Reshaping a nanobody against an ACT domain protein

The target is an ACT domain-containing protein from Thermoflavifilum: MKKDFSFIVYADNSFGILNRMINAFNRRRIRIRTLMASEDEQNPHTGSAGFILYTTEDMMRKVKPQIEKFIEVDHTHYEEGTTAFYQYLQQLSVEK

The starting nanobody, numbered sequentially rather than by an antibody scheme, is: EVQLVESGGGLVQPGGSLRLSCTTSTSDFSKYAMGWYRQAPGKQRELVASITRKGIARYADSMKGRFTISRDNARNTVFLEMNNLTTEDTAVYYCNARLYLPYGGLENYWGQGTQVTVSS

Predicted starting complex, target first:
């Protein structure tokens, strides 16, 4: 059964990392409903991205370690639903 | 709580070199991104260099290849090698440890700082 998953990624802000993550989702036919990416305010060489992905939990268990194998990726987190994604968006806006 | 202790600061002549060290108290050191920041009197704290937990090093553009960041996970230590120092490098240098958390939160720890003074 496909469901929405929040997927949050923290990574080195190298050129091409976002594209490589999107390609990994596309190759697995994971639908991306929403995407926000941002660089860190104190260090623009680091950044984060939040996704709402529409797929199965089995697919999330496969794609998470695939994304974490990228040397640029420091950490990922996923959970079912959209709550974690919108909490991530709220944290991005707190500095204002 | 993660505690960070910087060392290696001091007085050096222009053109000189220093090596800063920052030792941490955490058993999870390899899970933190590390960085060096500096603050000169009357100025805002600025990034000098950062290194990801997987070893990608990045530098502020103004460092012009004079500085090198490295980490030793076995010794819970991050280093900053500073070469060809000028008076503009005079500042308090701070060690930073950062872990990005879900929901956009982060754990962000700072050392007390070590003074670097470049003077004739």
């Amino acid at each position: 059964m496909k469901k929405d998953f929040s997927f949050i990624v923290y990574a080195d802000n190298s050129f091409g990392i976002l594209n490589r993550m999107i390609n990994a989702f596309n190759r697995r036919r994971i639908r991306i409903r929403t995407l926000m990416a941002s660089e860190d305010e104190q260090n623009p060489h680091t950044g984060s991205a939040g996704f709402i992905l529409y797929t199965t939990e089995d697919m999330m268990r496969k794609v998470k370690p695939q994304i974490e194998k990228f040397i640029e990726v420091d950490h990922t987190h996923y959970e079912e639903g959209t709550t974690a994604f919108y909490q991530y968006l709220q944290q991005l806006s707190v500095e204002k | 709580e993660v505690q960070l202790v910087e060392s290696g600061g001091g007085l050096v002549q222009p053109g000189g070199s220093l090596r800063l060290s920052c030792t941490t108290s955490t058993s999870d050191f390899s899970k933190y991104a590390m960085g060096w920041y500096r603050q000169a009197p009357g100025k805002q704290r600025e990034l000098v260099a950062s290194i990801t937990r997987k070893g990608i090093a990045r530098y502020a553009d103004s460092m012009k290849g004079r500085f090198t960041i490295s980490r030793d996970n076995a010794r819970n230590t991050v280093f900053l090698e500073m070469n060809n120092l000028t008076t503009e490098d005079t500042a308090v240098y701070y060690c930073n440890a950062r872990l990005y958390l879900p929901y956009g939160g982060l754990e962000n720890y700072w050392g007390q700082g070590t003074q670097v003074t470049v003077s004739s």

All the structures and binding effects described here are computed predictions, not measurements.

The first variant combines Lys54→Leu in the binder's CDR2 loop with Tyr103→Arg in CDR3, and it comes out far behind the starting design in the prediction. Lys54 originally hydrogen bonds to the target backbone at Glu68, Phe70 and Val73, while Tyr103 rests against the target's Glu79. Leucine's side chain cannot make those bonds, a plausible cost, but the variant has no reliable modelled position and either replacement could be responsible.

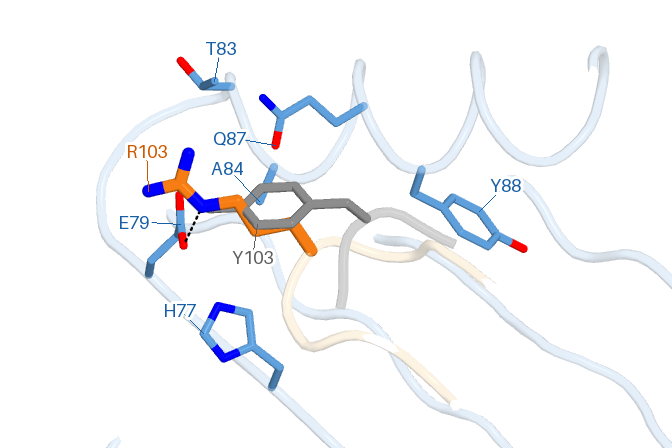
Tyr103→Arg near the target's His77, Glu79 and Tyr88, with the old side chain in gray, the new one in orange and target residues in blue. These views use one predicted model apiece and draw its polar contacts as dashes; only those that persist from model to model count as bonds in the text.

Pairing Arg53→Lys with Ile56→Asp, both in CDR2, makes predicted binding much weaker. In the starting design, Arg53 hydrogen bonds to the backbone of the target's Asp74, and Ile56 nestles against its Asp12, Ile71 and Glu72. The new contacts are uncertain. An aspartate might be repelled by those acidic neighbors, though its effect cannot be separated from the lysine's.

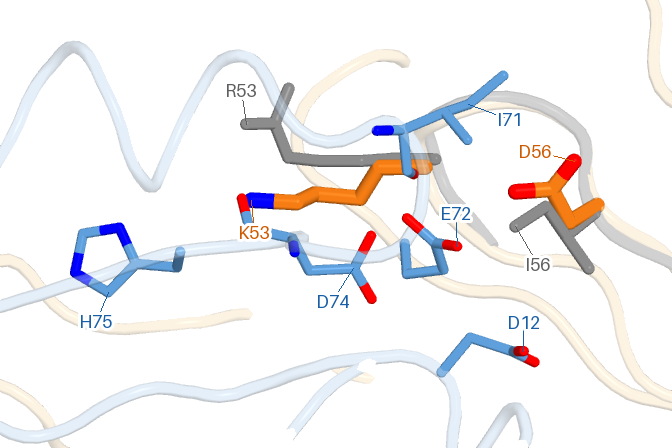
Arg53→Lys and Ile56→Asp, overlaid on the earlier design's pose, with the target's Asp12, Ile71, Glu72 and Asp74.

Arg53→His together with Leu101→Phe in CDR3 scores far below the start. Leu101 has no consistent partner on the target, whereas Arg53 lies along the target's Asp74. A shorter, mostly neutral histidine may suit that acidic spot poorly, but the complex is too uncertain to show what either new ring does.

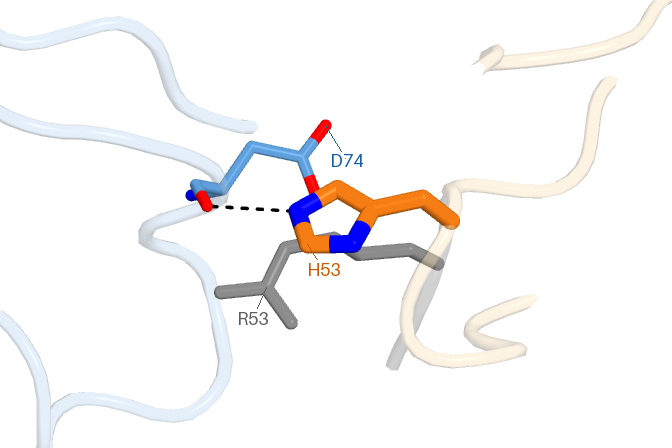
Arg53→His beside the target's Asp74.

On its own, Arg58→Leu in CDR2 is predicted to be very harmful. The arginine forms a salt bridge with the target's Asp12, hydrogen bonds to Ser14 and leans on His45. Leucine offers neither charge nor side-chain hydrogen bonds, which probably explains why the binder no longer docks convincingly.

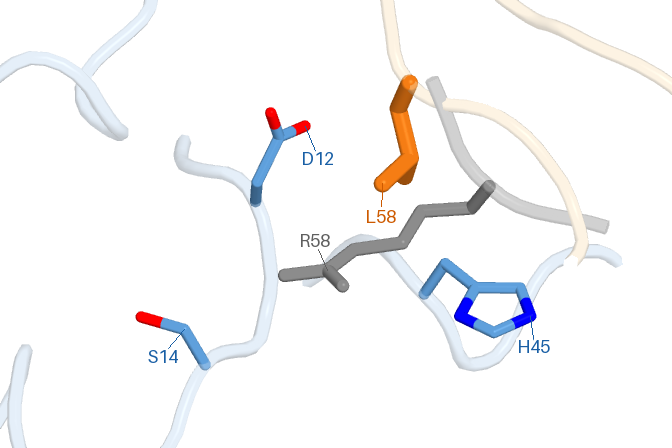
Arg58→Leu with the target's Asp12, Ser14 and His45.

With Arg53→Tyr as the only replacement, the design falls far behind in the prediction, and its placement becomes unreliable. This time the loss can be assigned to position 53. A flexible, positive side chain seems to fit the target's Asp74 better than a rigid, neutral ring does.

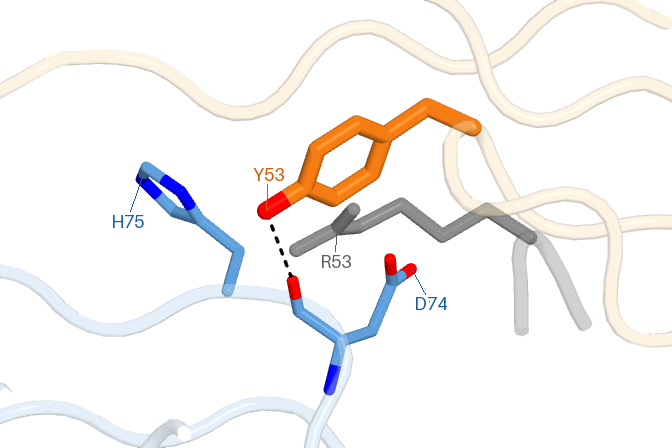
Arg53→Tyr next to the target's Asp74 and His75.

Arg53→His returns alongside Tyr100→Trp in CDR3, and predicted binding is much weaker. Tyr100 normally lies against the target's Tyr10, and where the larger tryptophan would settle is unclear. Both variants carrying His53 fare badly, which casts suspicion on the histidine without clearing the tryptophan.

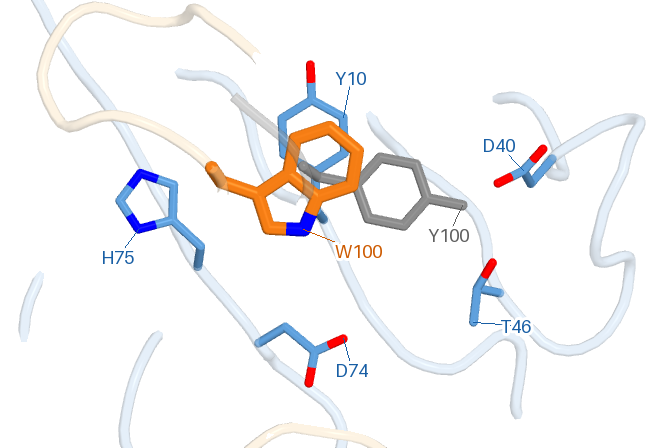
Tyr100→Trp among the target's Tyr10, Thr46, Asp74 and His75.

A variant with Lys54→Leu and, in CDR3, Pro102→Tyr scores far below the starting design. Pro102 only grazes the target's His77, while Lys54 supplies the hydrogen bonds to the target backbone. Both Leu54 variants give up those bonds, making that the likelier cause, although no dependable structure emerges to support it.

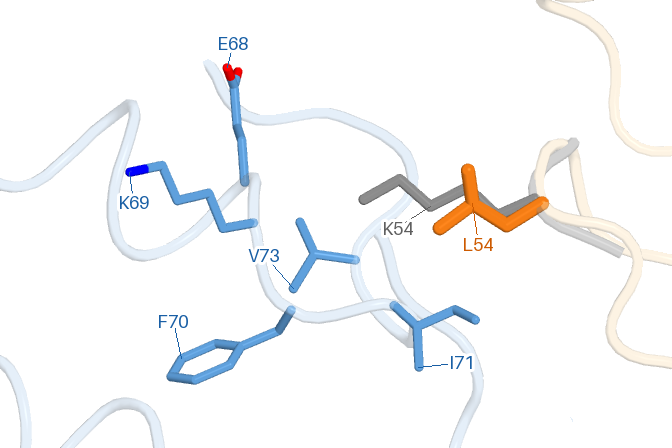
Lys54→Leu, overlaid on the earlier design's pose, with the target's Glu68, Phe70, Ile71 and Val73.

Arg98→Lys in CDR3 is predicted to be harmless, though no improvement. The arginine's salt bridge with the target's Asp40 gives way to a hydrogen bond from lysine to the target's Gln42. That bridge appears dispensable when a long, positive side chain finds another polar partner. The starting design remains the best design so far.

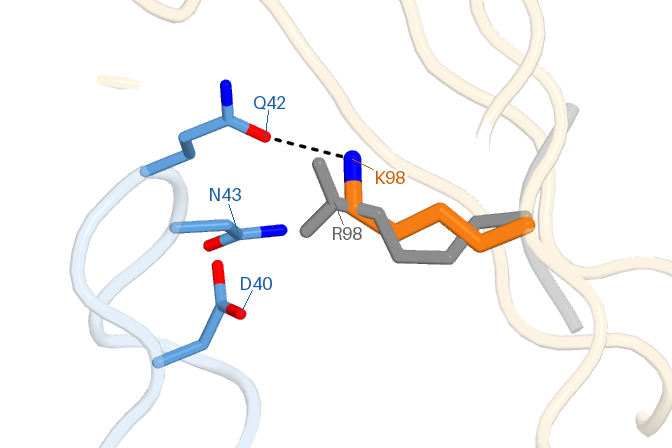
Arg98→Lys with the target's Asp40, Gln42 and Asn43.

Arg58→Asn comes out far behind in the prediction, with no trustworthy binding position. Unlike leucine, asparagine can hydrogen bond, yet it is short and uncharged. Together, the two replacements suggest that the target's Asp12 and Ser14 call for arginine's reach and charge, and that polarity alone is insufficient.

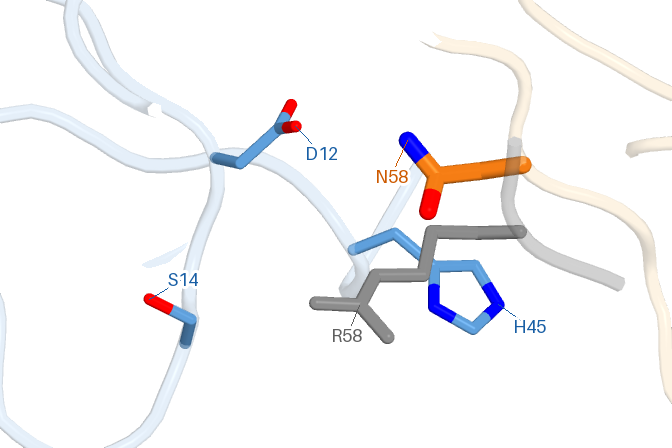
Arg58→Asn near the target's Asp12, Ser14 and His45.

Predicted binding is weaker with Pro102→Leu. The leucine sits against the target's His77, which proline only brushes, so the added contact does not explain the result. Perhaps a bulkier side chain here interferes with the way CDR3 lies on the target.

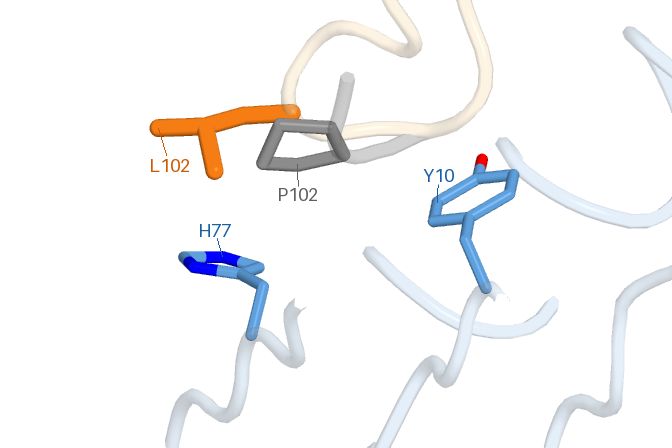
Pro102→Leu beside the target's Tyr10 and His77.

Lys54→Pro scores far below the start. Lysine touches the target's Ile71 and offers its charged tip to backbone oxygens where a target helix runs into a loop. Proline cannot donate those hydrogen bonds and may also distort CDR2. Either could account for the binder's failure to find a clear position in the model.

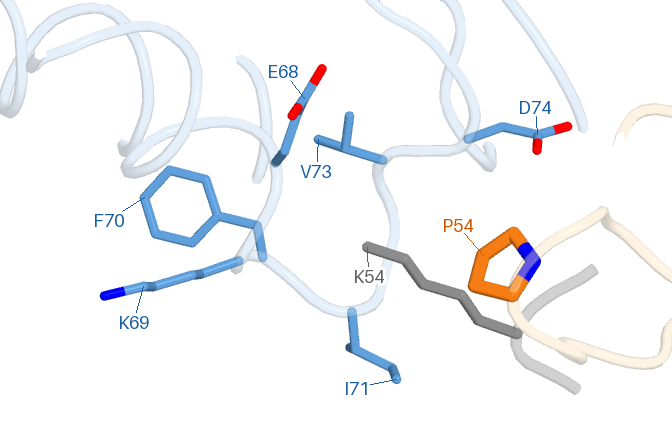
Lys54→Pro with the target's Glu68, Phe70, Ile71 and Val73.

Combining Ser50→Thr in CDR2 with Leu101→Ile is predicted to be harmful. Serine hydrogen bonds to the target's Asn43, but threonine hardly reaches it, and neither residue at 101 holds a steady contact. The lost bond is the visible suspect, although branching near the backbone at either position could alter the local shape.

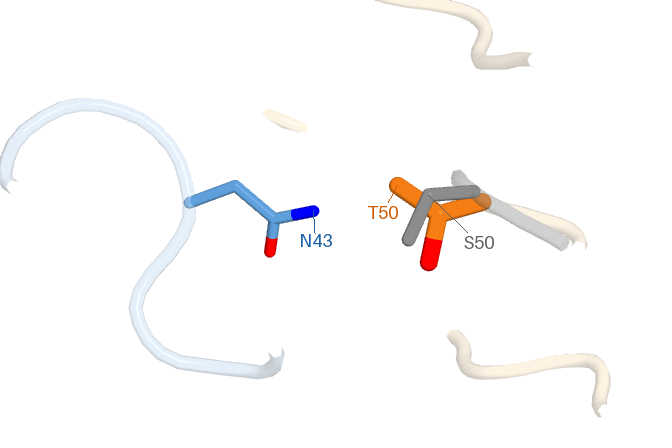
Ser50→Thr next to the target's Asn43.

Two CDR3 replacements, Arg98→Leu and Asn108→Ser, leave the design far behind in the prediction. Beforehand, Arg98 pairs with the target's Asp40 and Asn108 skims its Gln42; afterward, the arrangement is uncertain. Leucine cannot form a substitute hydrogen bond as lysine does, which may matter, but the serine is not tested separately.

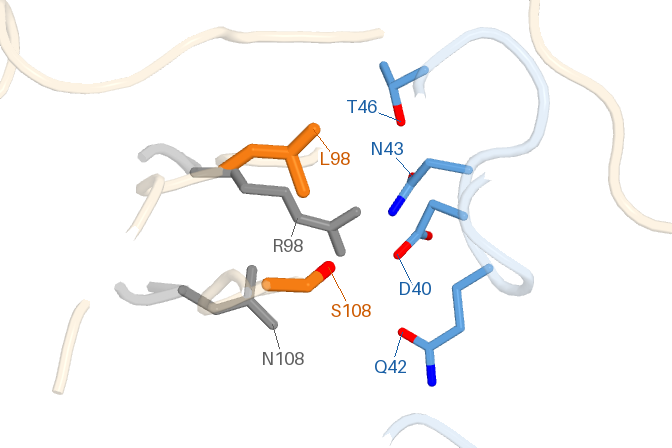
Arg98→Leu and Asn108→Ser with the target's Asp40, Gln42, Asn43 and Thr46.

Ile56→Lys makes predicted binding much weaker. A positive charge might look attractive near the target's Asp12 and Glu72, yet the variant settles into no credible complex. Isoleucine also touches the target's Ile71, so a compact, nonpolar fit may count for more than charge, a reading consistent with the earlier Asp56 variant.

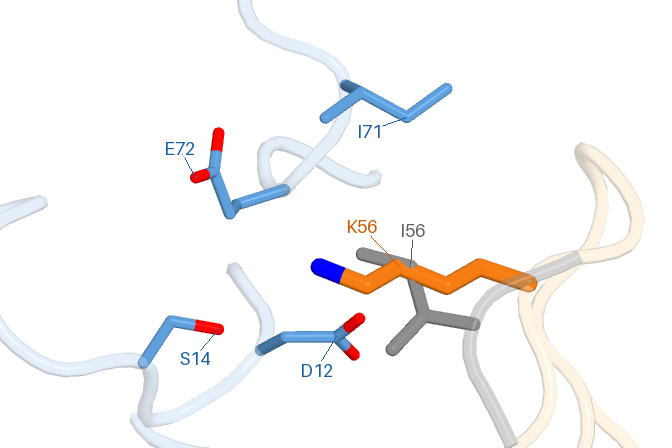
Ile56→Lys among the target's Asp12, Ser14, Ile71 and Glu72.

Pro102→Gly with Leu106→Arg, both in CDR3, comes out ahead of the starting design in the prediction. Leu106 has no lasting contact, but arginine forms a salt bridge with Glu95 on a target helix. Gly102 lightly touches the target's Ile8, Tyr10, His75 and His77. Elsewhere, the binder's Tyr37 and Asn96 gain hydrogen bonds to the target's Gln42, Tyr103 meets the target's His77, and Tyr59 loses its backbone hydrogen bond to the target's His45.

The new charge pair may anchor the loop while glycine lets it resettle, though neither replacement can take the credit alone. Both are carried forward in the new best design so far.

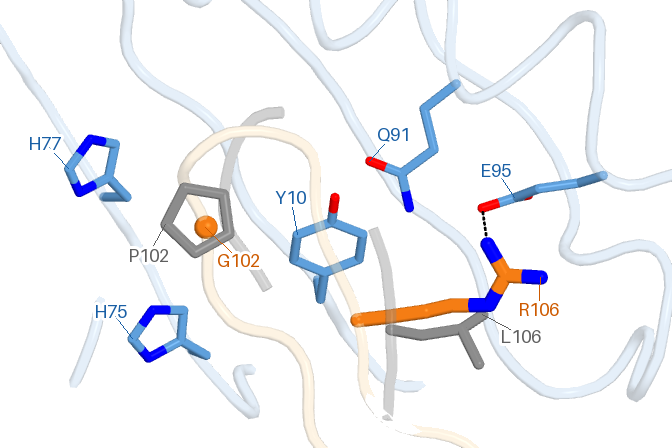
Pro102→Gly and Leu106→Arg with the target's Tyr10, His75, His77 and Glu95.

Added to that design, Tyr100→Phe is predicted to be helpful. Tyrosine lies against the target's Tyr10, Asp74 and His75, whereas phenylalanine meets Tyr10, Thr46 and Asp74. The binder's Arg106 now reaches Tyr10 as well. Dropping a hydroxyl with no evident hydrogen bond to the target may let the ring sit more comfortably. This variant becomes the best design so far.

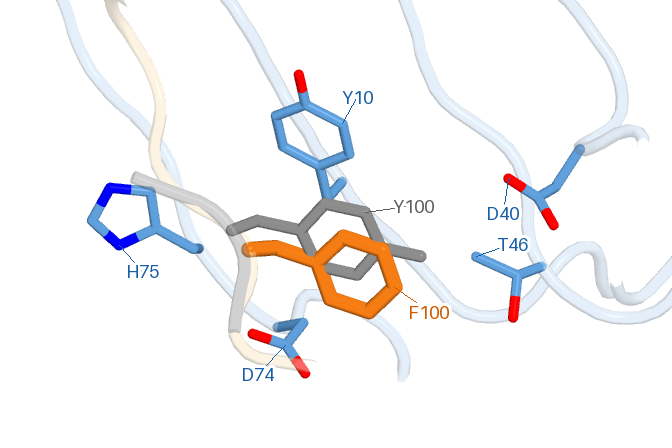
Tyr100→Phe among the target's Tyr10, Thr46, Asp74 and His75.

Tyr59→Asp in CDR2 plus Arg98→Tyr scores far below the best design so far. Position 59 stays in faint contact with the target's His45, while Tyr98 trades the Asp40 salt bridge for a hydrogen bond to the target's Asn43. The binder's framework residues Tyr37 and Leu47 gain contacts, but its Ser50 and Arg58 lose their hydrogen bonds to the target's Asn43 and Ser14, and Arg106 leaves the target's Tyr10. Tyr98 may be displacing Ser50 as well as removing a useful charge, though Asp59 could contribute.

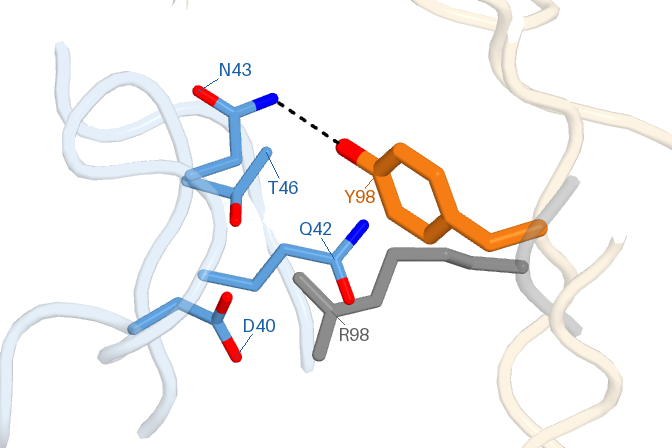
Arg98→Tyr with the target's Asp40, Gln42, Asn43 and Thr46.

Tyr103→His leaves predicted binding about the same. Like tyrosine, histidine rests on the target's His77, and it adds a hydrogen bond to that residue and a contact with the target's Ala84. These bring no clear benefit, suggesting that either ring serves here. Tyr103 stays.

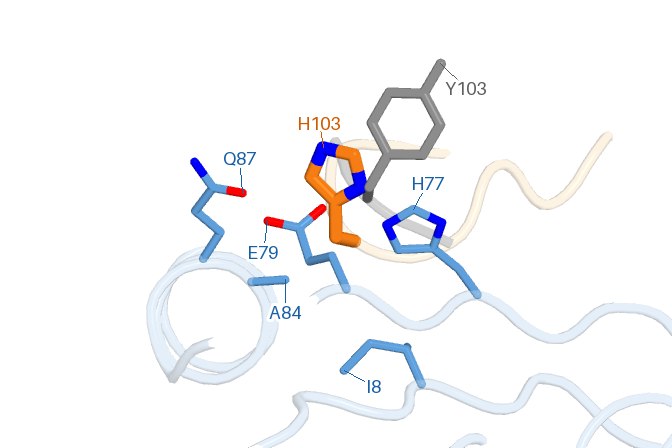
Tyr103→His near the target's Ile8, His77, Glu79 and Ala84.

Leu101→Tyr scores above the best design so far and is kept. Leucine only brushes the target's Tyr10 and His75, and tyrosine merely grazes His75, so its own contacts do not explain the gain. Its neighbors do gain contacts: Phe100 with the target's His75, and Tyr103 with the target's Ser6 and Phe7. The replacement may work indirectly, by helping CDR3 lie against the target's strands.

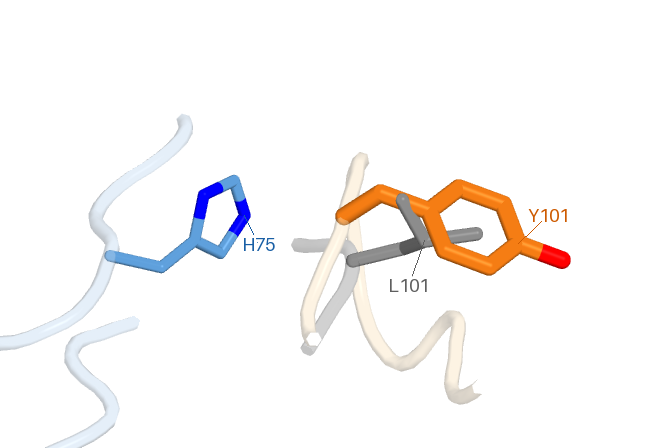
Leu101→Tyr beside the target's His75.

The best design overall carries Tyr100→Phe, Leu101→Tyr, Pro102→Gly and Leu106→Arg. It comes out far ahead of the start in the prediction, with a confidently modelled interface.

Its sequence is: EVQLVESGGGLVQPGGSLRLSCTTSTSDFSKYAMGWYRQAPGKQRELVASITRKGIARYADSMKGRFTISRDNARNTVFLEMNNLTTEDTAVYYCNARLFYGYGGRENYWGQGTQVTVSS

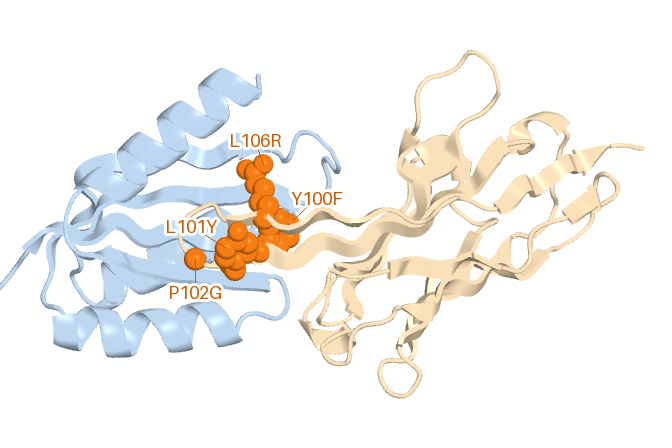
The whole final complex, with the target in pale blue, the binder in pale orange and side chains that differ from the start as orange spheres.

Against this target, the predictions favor keeping the binder's CDR2 intact. That means long, positive side chains in Arg53 for the target's Asp74, Lys54 for the backbone of Glu68, Phe70 and Val73, and Arg58 for Asp12 and Ser14. They also favor a nonpolar Ile56 against the target's Ile71 and, less certainly, a small Ser50 bonding to its Asn43. Binder position 98 accepts arginine or lysine near the target's Asp40 and Gln42, and in the final model the binder's Tyr37, Asn96 and Asn108 all hydrogen bond to that glutamine.

The predicted gains lie in CDR3: phenylalanine at 100 against the target's Tyr10, tyrosine at 101, and glycine at 102 together with an arginine at 106 that reaches the target's Glu95. A ring suits position 103, where tyrosine ends up lying against the target's strand residues Ile8 and His77 and helix residues Ala84, Phe85 and Tyr88.

The predictions argue against neutral replacements at binder positions 53, 54 and 58, a charge at 56 and leucine at 102. Removing the positive charge at 98 also looks risky, though that evidence comes only from paired replacements. Nor do they reward added contact for its own sake, since the fit of the whole loop appears to matter more than how much any one side chain touches.